User: The target is a response regulator transcription factor from a Chloroflexota bacterium.

Target sequence: MTVWCHTHSHIIQRHAIVPRRSRTDGLTGREVEILRRVTSGLTNRQLAEELGVSTRTIDAHLRSVYAKLGVKSRSAATRYAIEHHLV

Starting binder: PSLYERLLGELYASLFDDISDLLEKYGLPDDYKIYDRVINSFVDSEGFRRFEEAGKNTDDDDIIAYYAERADEDRQRVIAELEAELAALQ

Predicted complex (target, then binder):
Amino acid sequence: MTVWCHTHSHIIQRHAIVPRRSRTDGLTGREVEILRRVTSGLTNRQLAEELGVSTRTIDAHLRSVYAKLGVKSRSAATRYAIEHHLV
Amino acid sequence: PSLYERLLGELYASLFDDISDLLEKYGLPDDYKIYDRVINSFVDSEGFRRFEEAGKNTDDDDIIAYYAERADEDRQRVIAELEAELAALQ
Repeated sequence: MTVWCHTHSHIIQRHAIVPRRSRTDGLTGREVEILRRVTSGLTNRQLAEELGVSTRTIDAHLRSVYAKLGVKSRSAATRYAIEHHLV
Repeated sequence: PSLYERLLGELYASLFDDISDLLEKYGLPDDYKIYDRVINSFVDSEGFRRFEEAGKNTDDDDIIAYYAERADEDRQRVIAELEAELAALQ
């Protein structure tokens, strides 16, 4: 697990171009959108249906969100979103 | 969470960051269908399949970390393929 904590370093090779990254607590825009829908009470199946993707994709997005926020559960993610005014 | 669950989350986080960065670099909208397609390519890869199998079959952290590195190699390959595709469209 040598450099996993530095995952952001593997892609950076374009020093002349500043990435236009509007990230809230490290979340991509899609991850913020997923988090908001989860806090409104949607299930993974409902999310998959609304967004036109597989439930595997929704699960992957949620696992990424939990990792980035340092939370362990859907309820903890919801609390985080409320406390940090993401919803 | 277990080491497997932490590394799984980090793999997905790195994948999604890379997709988002590439779409921004090429001026493309942040389309869920692109994420869906790239995720499917990643989870179908040999490295990810072995990582997932290891998480089901052992609690040995060294084995889980070994296969996480193999999965990360396939994550990087899938991202390189996406960038090549986007570059060809300009």

Every structure and binding outcome here comes from computation rather than experiment.

The first trial makes E24P, E69Q and Q76M in the binder. E24 rests against target R20, E69 grazes target W4, and Q76 has no lasting contact. Is this variant predicted to outperform the starting design, our reference?

Reply: No, predicted performance is on par, so the reference stays. The binder repositions, and none of the new residues holds a target contact. The R20 contact at binder position 24 seems dispensable here.

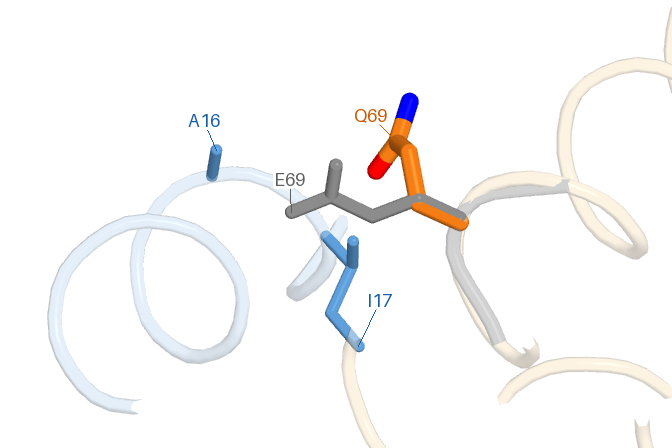
Binder E69Q near target A16 and I17, with the old binder overlaid on the new pose, the old side chain gray, the new one orange and target residues blue. Here and below, any dashes link polar atoms that lie close in one sampled model; the text counts only contacts that most of the models share.

User: Binder D17 forms salt bridges with target R23 and K68, close to the like charge of target E31. Is D17E an upgrade?

Reply: No, it is a large predicted downgrade. E17 keeps the bridges, but the binder moves, and its P1, S20 and E24 lose target K72, T28 and R20, respectively. Accommodating the extra methylene probably displaces helix 1.

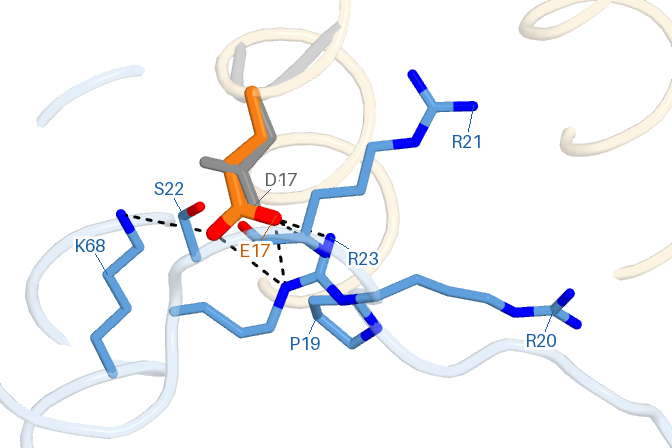
Binder D17E with target R20, R23 and K68, the old binder overlaid on the new pose.

User: Next come E5I, D21R and D30F. Binder E5 brushes target R63, while D21 and D30 form salt bridges with target R23 and R30, respectively. Do these substitutions reduce binding?

Reply: Yes, predicted binding falls. Binder I5 still brushes R63, the new arginine has no stable partner, and F30 touches R30 without pairing charges. Losing acids beside target arginines is a plausible cause, though no substitution is isolated.

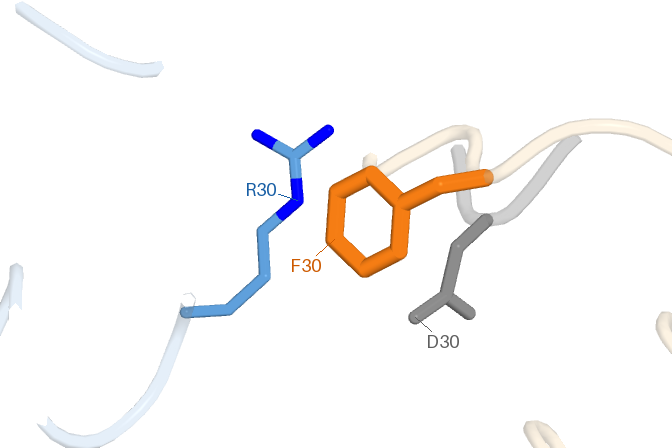
Binder D30F beside target R30, the old binder overlaid on the new pose.

User: Binder S20, in helix 1, sits against target T28. Is it correct to say that S20N outperforms the reference?

Reply: No, it is predicted to underperform by a wide margin. N20 only skims T28, and as the binder shifts, its E24 loses target R20 and its I39 loses target T57. The spot may be too tight for an amide.

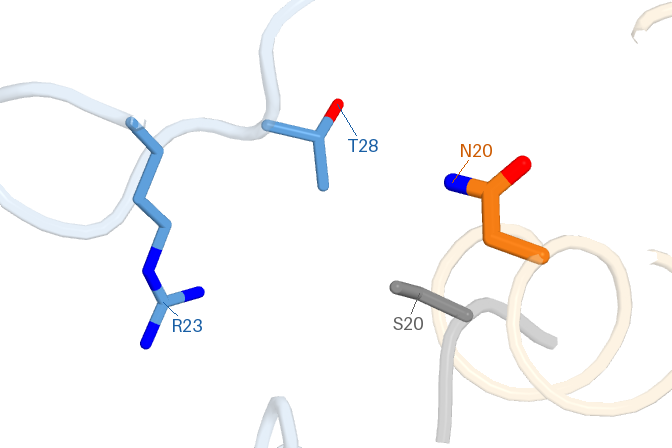
Binder S20N with target R23 and T28.

User: D21V and D30P replace the binder acids paired with target R23 and R30. Is that an upgrade?

Reply: No, the prediction is a steep downgrade. V21 makes no lasting contact, and P30 lies against R30 with no salt bridge. Lost charge pairing may again be responsible, and proline could also constrain the binder's loop.

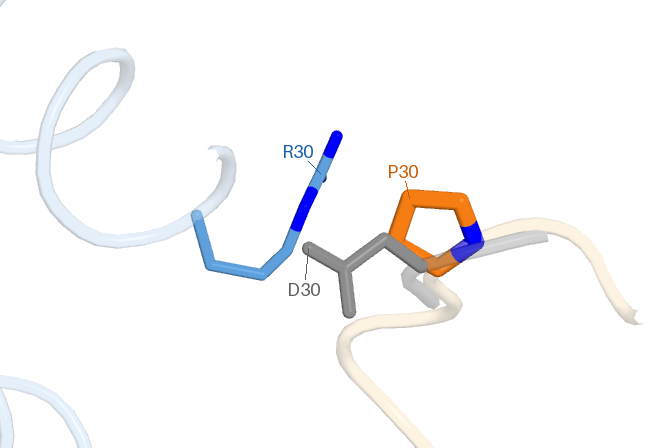
Binder D30P beside target R30, the old binder overlaid on the new pose.

User: Binder D17 pairs with target R23 and K68, and F48 in helix 3 lightly touches target R56. Do D17K and F48Q reduce binding?

Reply: Yes, predicted binding drops sharply. The variant cannot be placed reliably, so its contacts are unknown. Repulsion between the new lysine and the target's R23 and K68 is a reasonable guess, but F48Q may contribute.

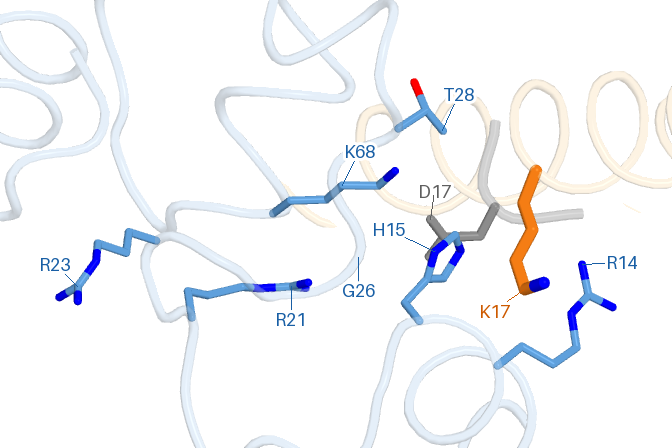
Binder D17K with target R21, R23 and K68.

User: Now take E10Q, Y32D and I39Q. Binder E10 grazes target W4 and A67. Y32 lies against target R30, I34 and L51, hydrogen bonding to E33 and the R30 backbone, and I39 touches target T57. Does this variant outperform the reference?

Reply: Yes, it is predicted to, and it becomes the reference with all three substitutions. Q10 touches target I12 and hydrogen bonds to the target's S9 backbone. D32 stays against R30 and L51, forming a salt bridge with R30. Q39 hydrogen bonds to T57 and reaches target A60.

The binder also resettles: its L7 and L11 meet target I11 and I12, while its D30 gives up the R30 bridge. Broader helix 1 contact may help, but the credit cannot be divided.

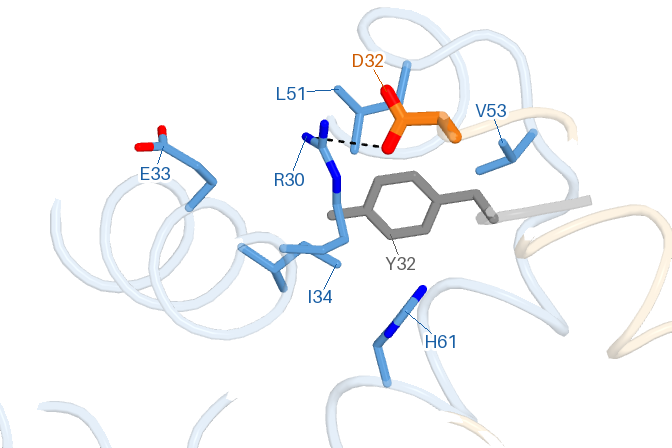
Binder Y32D with target R30, E33, I34 and L51.

User: In this reference, binder D18 pairs with target R14 and touches target I17, Q39 meets target T57 and A60, and D62 brushes target W4 and H8. Is combining D18S, Q39K and D62N an upgrade?

Reply: No, it is a major computed downgrade, with no dependable placement on the target. Each substitution makes the binder more positive, which probably suits this arginine-rich surface poorly.

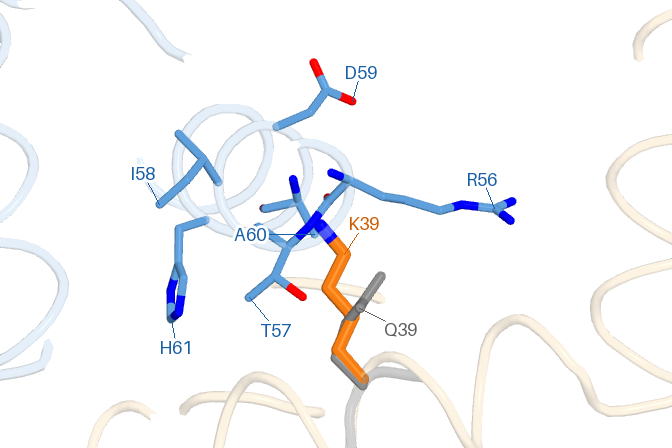
Binder Q39K with target R56, T57 and A60, the variant overlaid on the earlier design's pose.

User: The binder's loop residue D30 now only skims target G29 and R30. Does D30V reduce binding?

Reply: Yes, modelled binding falls greatly. V30 settles against R30, but the binder moves, and its L7, Q10 and L11 lose contacts with target I11, S9 and I12. Phenylalanine and proline here also appear in losing variants, so aspartate may support the loop's shape or supply useful charge even without a salt bridge.

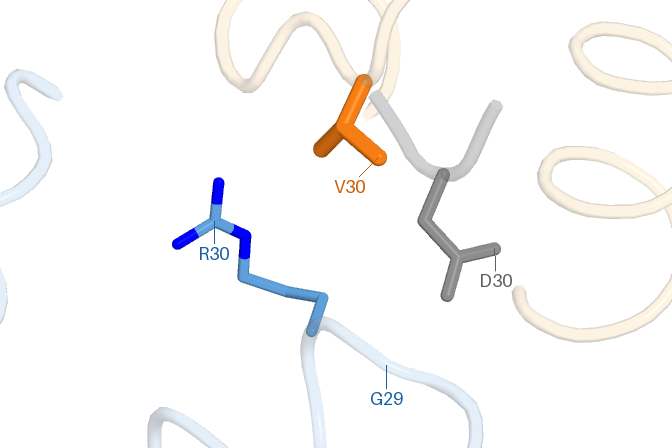
Binder D30V with target G29 and R30.

User: Binder D21 now bridges to target R14, R20 and R23, L22 touches target I17, and E24 pairs with target R21. Does a variant with D21F, L22Y and E24D outperform the reference?

Reply: No, it underperforms in the prediction. None of the new residues keeps a stable contact, and binder Q10 and L11 come away from target I12. Dismantling the salt bridges is the likeliest explanation, though the substitutions are not separated.

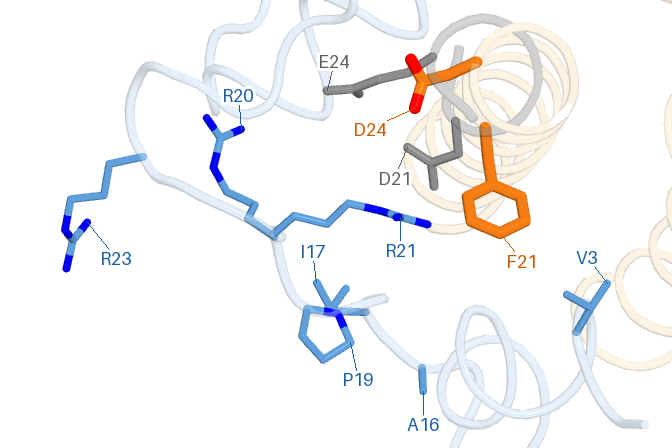
Binder D21F and E24D with target I17, R20, R21 and R23.

User: Binder Q10 touches target I12 and hydrogen bonds to the target's S9 backbone. Is the reversion Q10E an upgrade?

Reply: No, a predicted downgrade. E10 loses the hydrogen bond and only grazes I12, and binder E69 leaves target I11. This isolates a benefit of glutamine in this reference, perhaps because its amide can donate a hydrogen bond where a carboxylate cannot.

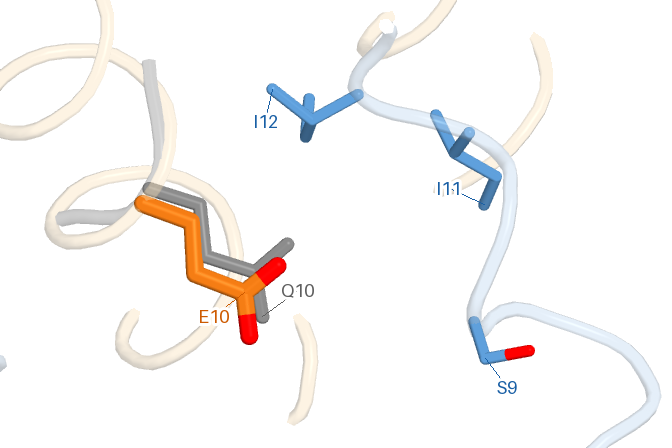
Binder Q10E with target S9, I11 and I12.

User: D21W replaces the binder acid paired with target R14, R20 and R23, and D61F changes a helix 4 residue with no regular partner. Do they reduce binding?

Reply: Yes, they are expected to reduce it. W21 leans on R20, F61 meets target H8 and I11, and binder D18 gains a bridge to R20, but binder Q10 loses its contacts. The additions apparently fail to repay the losses at positions 10 and 21.

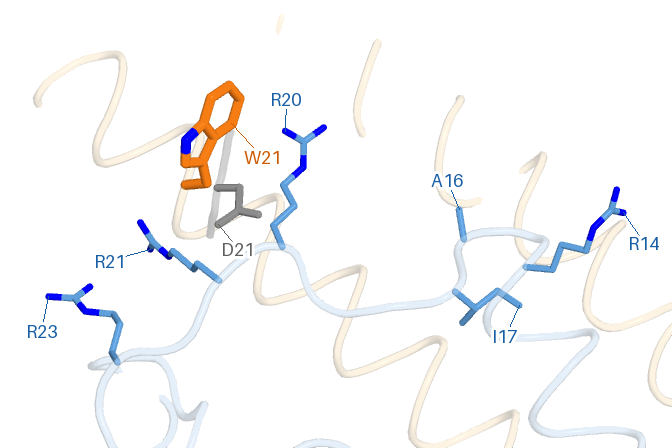
Binder D21W with target R14, R20 and R23.

User: Binder R6 brushes target C5 and S9, while D18 pairs with target R14 and touches target I17. Does R6G with D18T outperform the reference?

Reply: No, computed performance is about equal, and the reference stays. G6 grazes target W4, and T18 keeps I17 but lacks the salt bridge. Binder D21 also loses R14, suggesting that pairing with this arginine is optional.

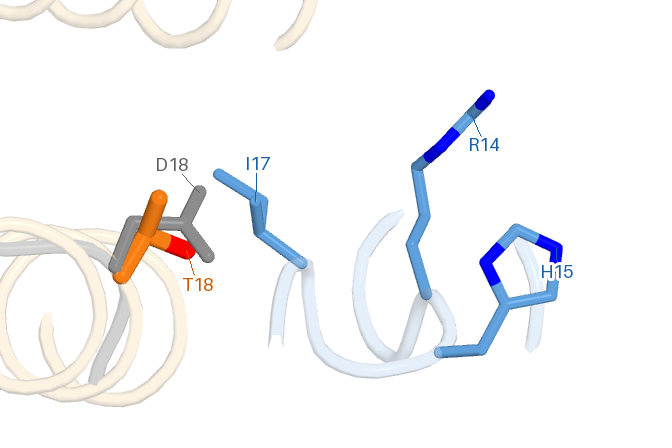
Binder D18T with target R14, H15 and I17.

User: Binder Q39 hydrogen bonds to target T57 and touches target A60, while Q76 has no persistent contact. Is Q39L with Q76K an upgrade?

Reply: Yes, a predicted upgrade, and both enter the reference. L39 fits against target R56, T57 and A60, while K76 finds no steady partner. The binder shifts, its E24 gaining a bridge to target R20 and its Q10 losing target S9 and I12. Leucine plausibly suits the methyl groups of T57 and A60, though an indirect effect of K76 cannot be excluded.

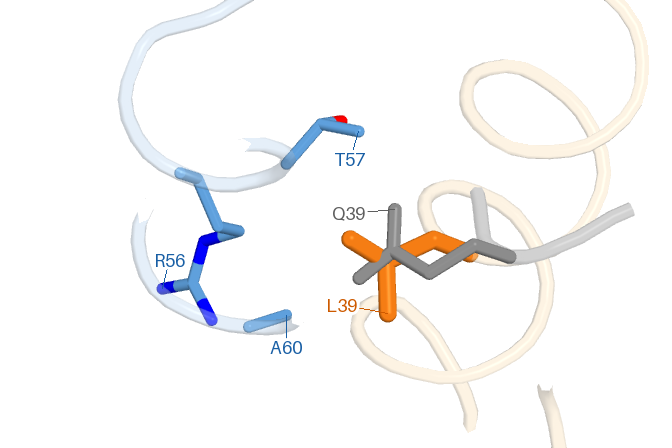
Binder Q39L with target R56, T57 and A60.

User: Binder N40, in helix 2, makes no lasting target contact. Does N40H reduce binding?

Reply: No, it increases predicted binding, and this variant becomes the reference. H40 hydrogen bonds to target S54, although binder E24 loses its bridge to target R20 and L39 leaves target R56. Histidine probably reaches a partner that asparagine cannot hold.

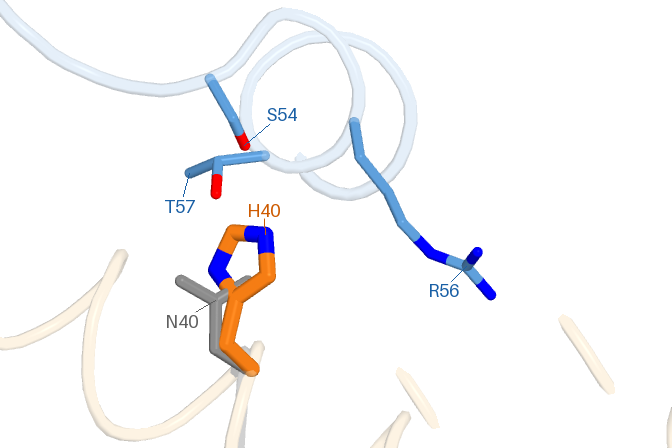
Binder N40H with target S54, R56 and T57, the old binder overlaid on the new pose.

User: Binder L8, in helix 1, rests against target R63. Does L8N outperform the reference?

Reply: No, the two are predicted to be on par, so L8 stays. N8 only brushes R63, while binder Y12 and L39 gain contacts with target R56, which may compensate.

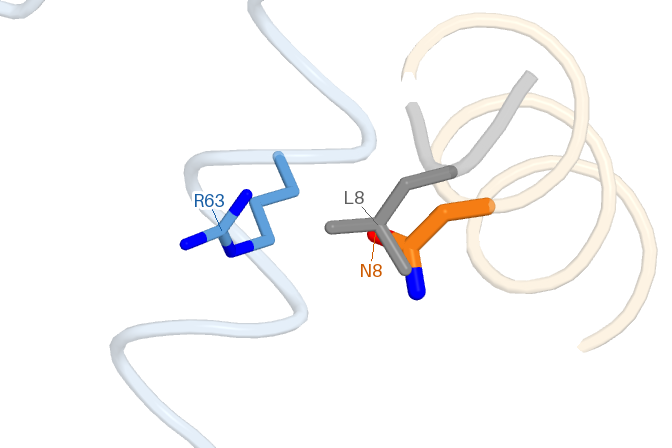
Binder L8N beside target R63.

User: Which design is best overall?

Reply: It is the one carrying E10Q, Y32D, I39L, N40H and Q76K, predicted to bind far better than the start, with a confidently modelled interface.

Final binder: PSLYERLLGQLYASLFDDISDLLEKYGLPDDDKIYDRVLHSFVDSEGFRRFEEAGKNTDDDDIIAYYAERADEDRKRVIAELEAELAALQ

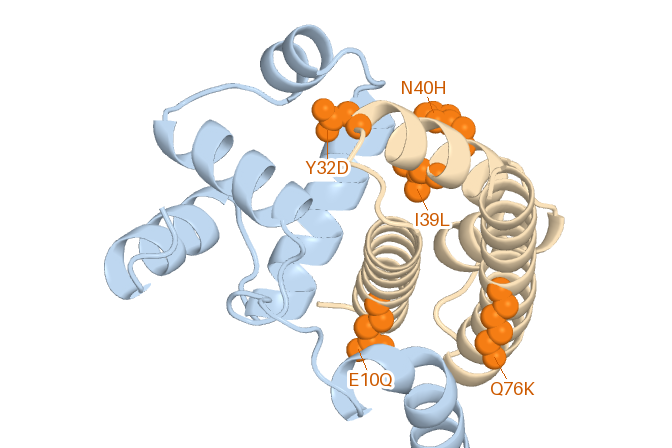
The whole final complex, with the target pale blue, the binder pale orange and side chains that differ from the start as orange spheres.

User: What does this target want from a binder?

Reply: The predictions favor acids facing its basic residues: binder D17 at target R23 and K68, D21 at target R20 and R23, and D32 at target R30, with D30 kept in the nearby loop. Fit matters too, with short side chains preferred at binder positions 17 and 20.

Binder Y12, A13, F16 and Y35 cover the target helix from A60 to K68, and D36 hydrogen bonds to target S54 and T57, though no trial varies them. Beside these, the predictions favor an uncharged side chain such as leucine at 39 and histidine at 40, within reach of target S54. On helix 1, they prefer glutamine to glutamate at 10.

They argue against lengthening D17 or S20 and against making D30 hydrophobic. On the weaker evidence of combined substitutions, they also discourage replacing D21 or putting a positive charge at binder positions 17, 21 or 39.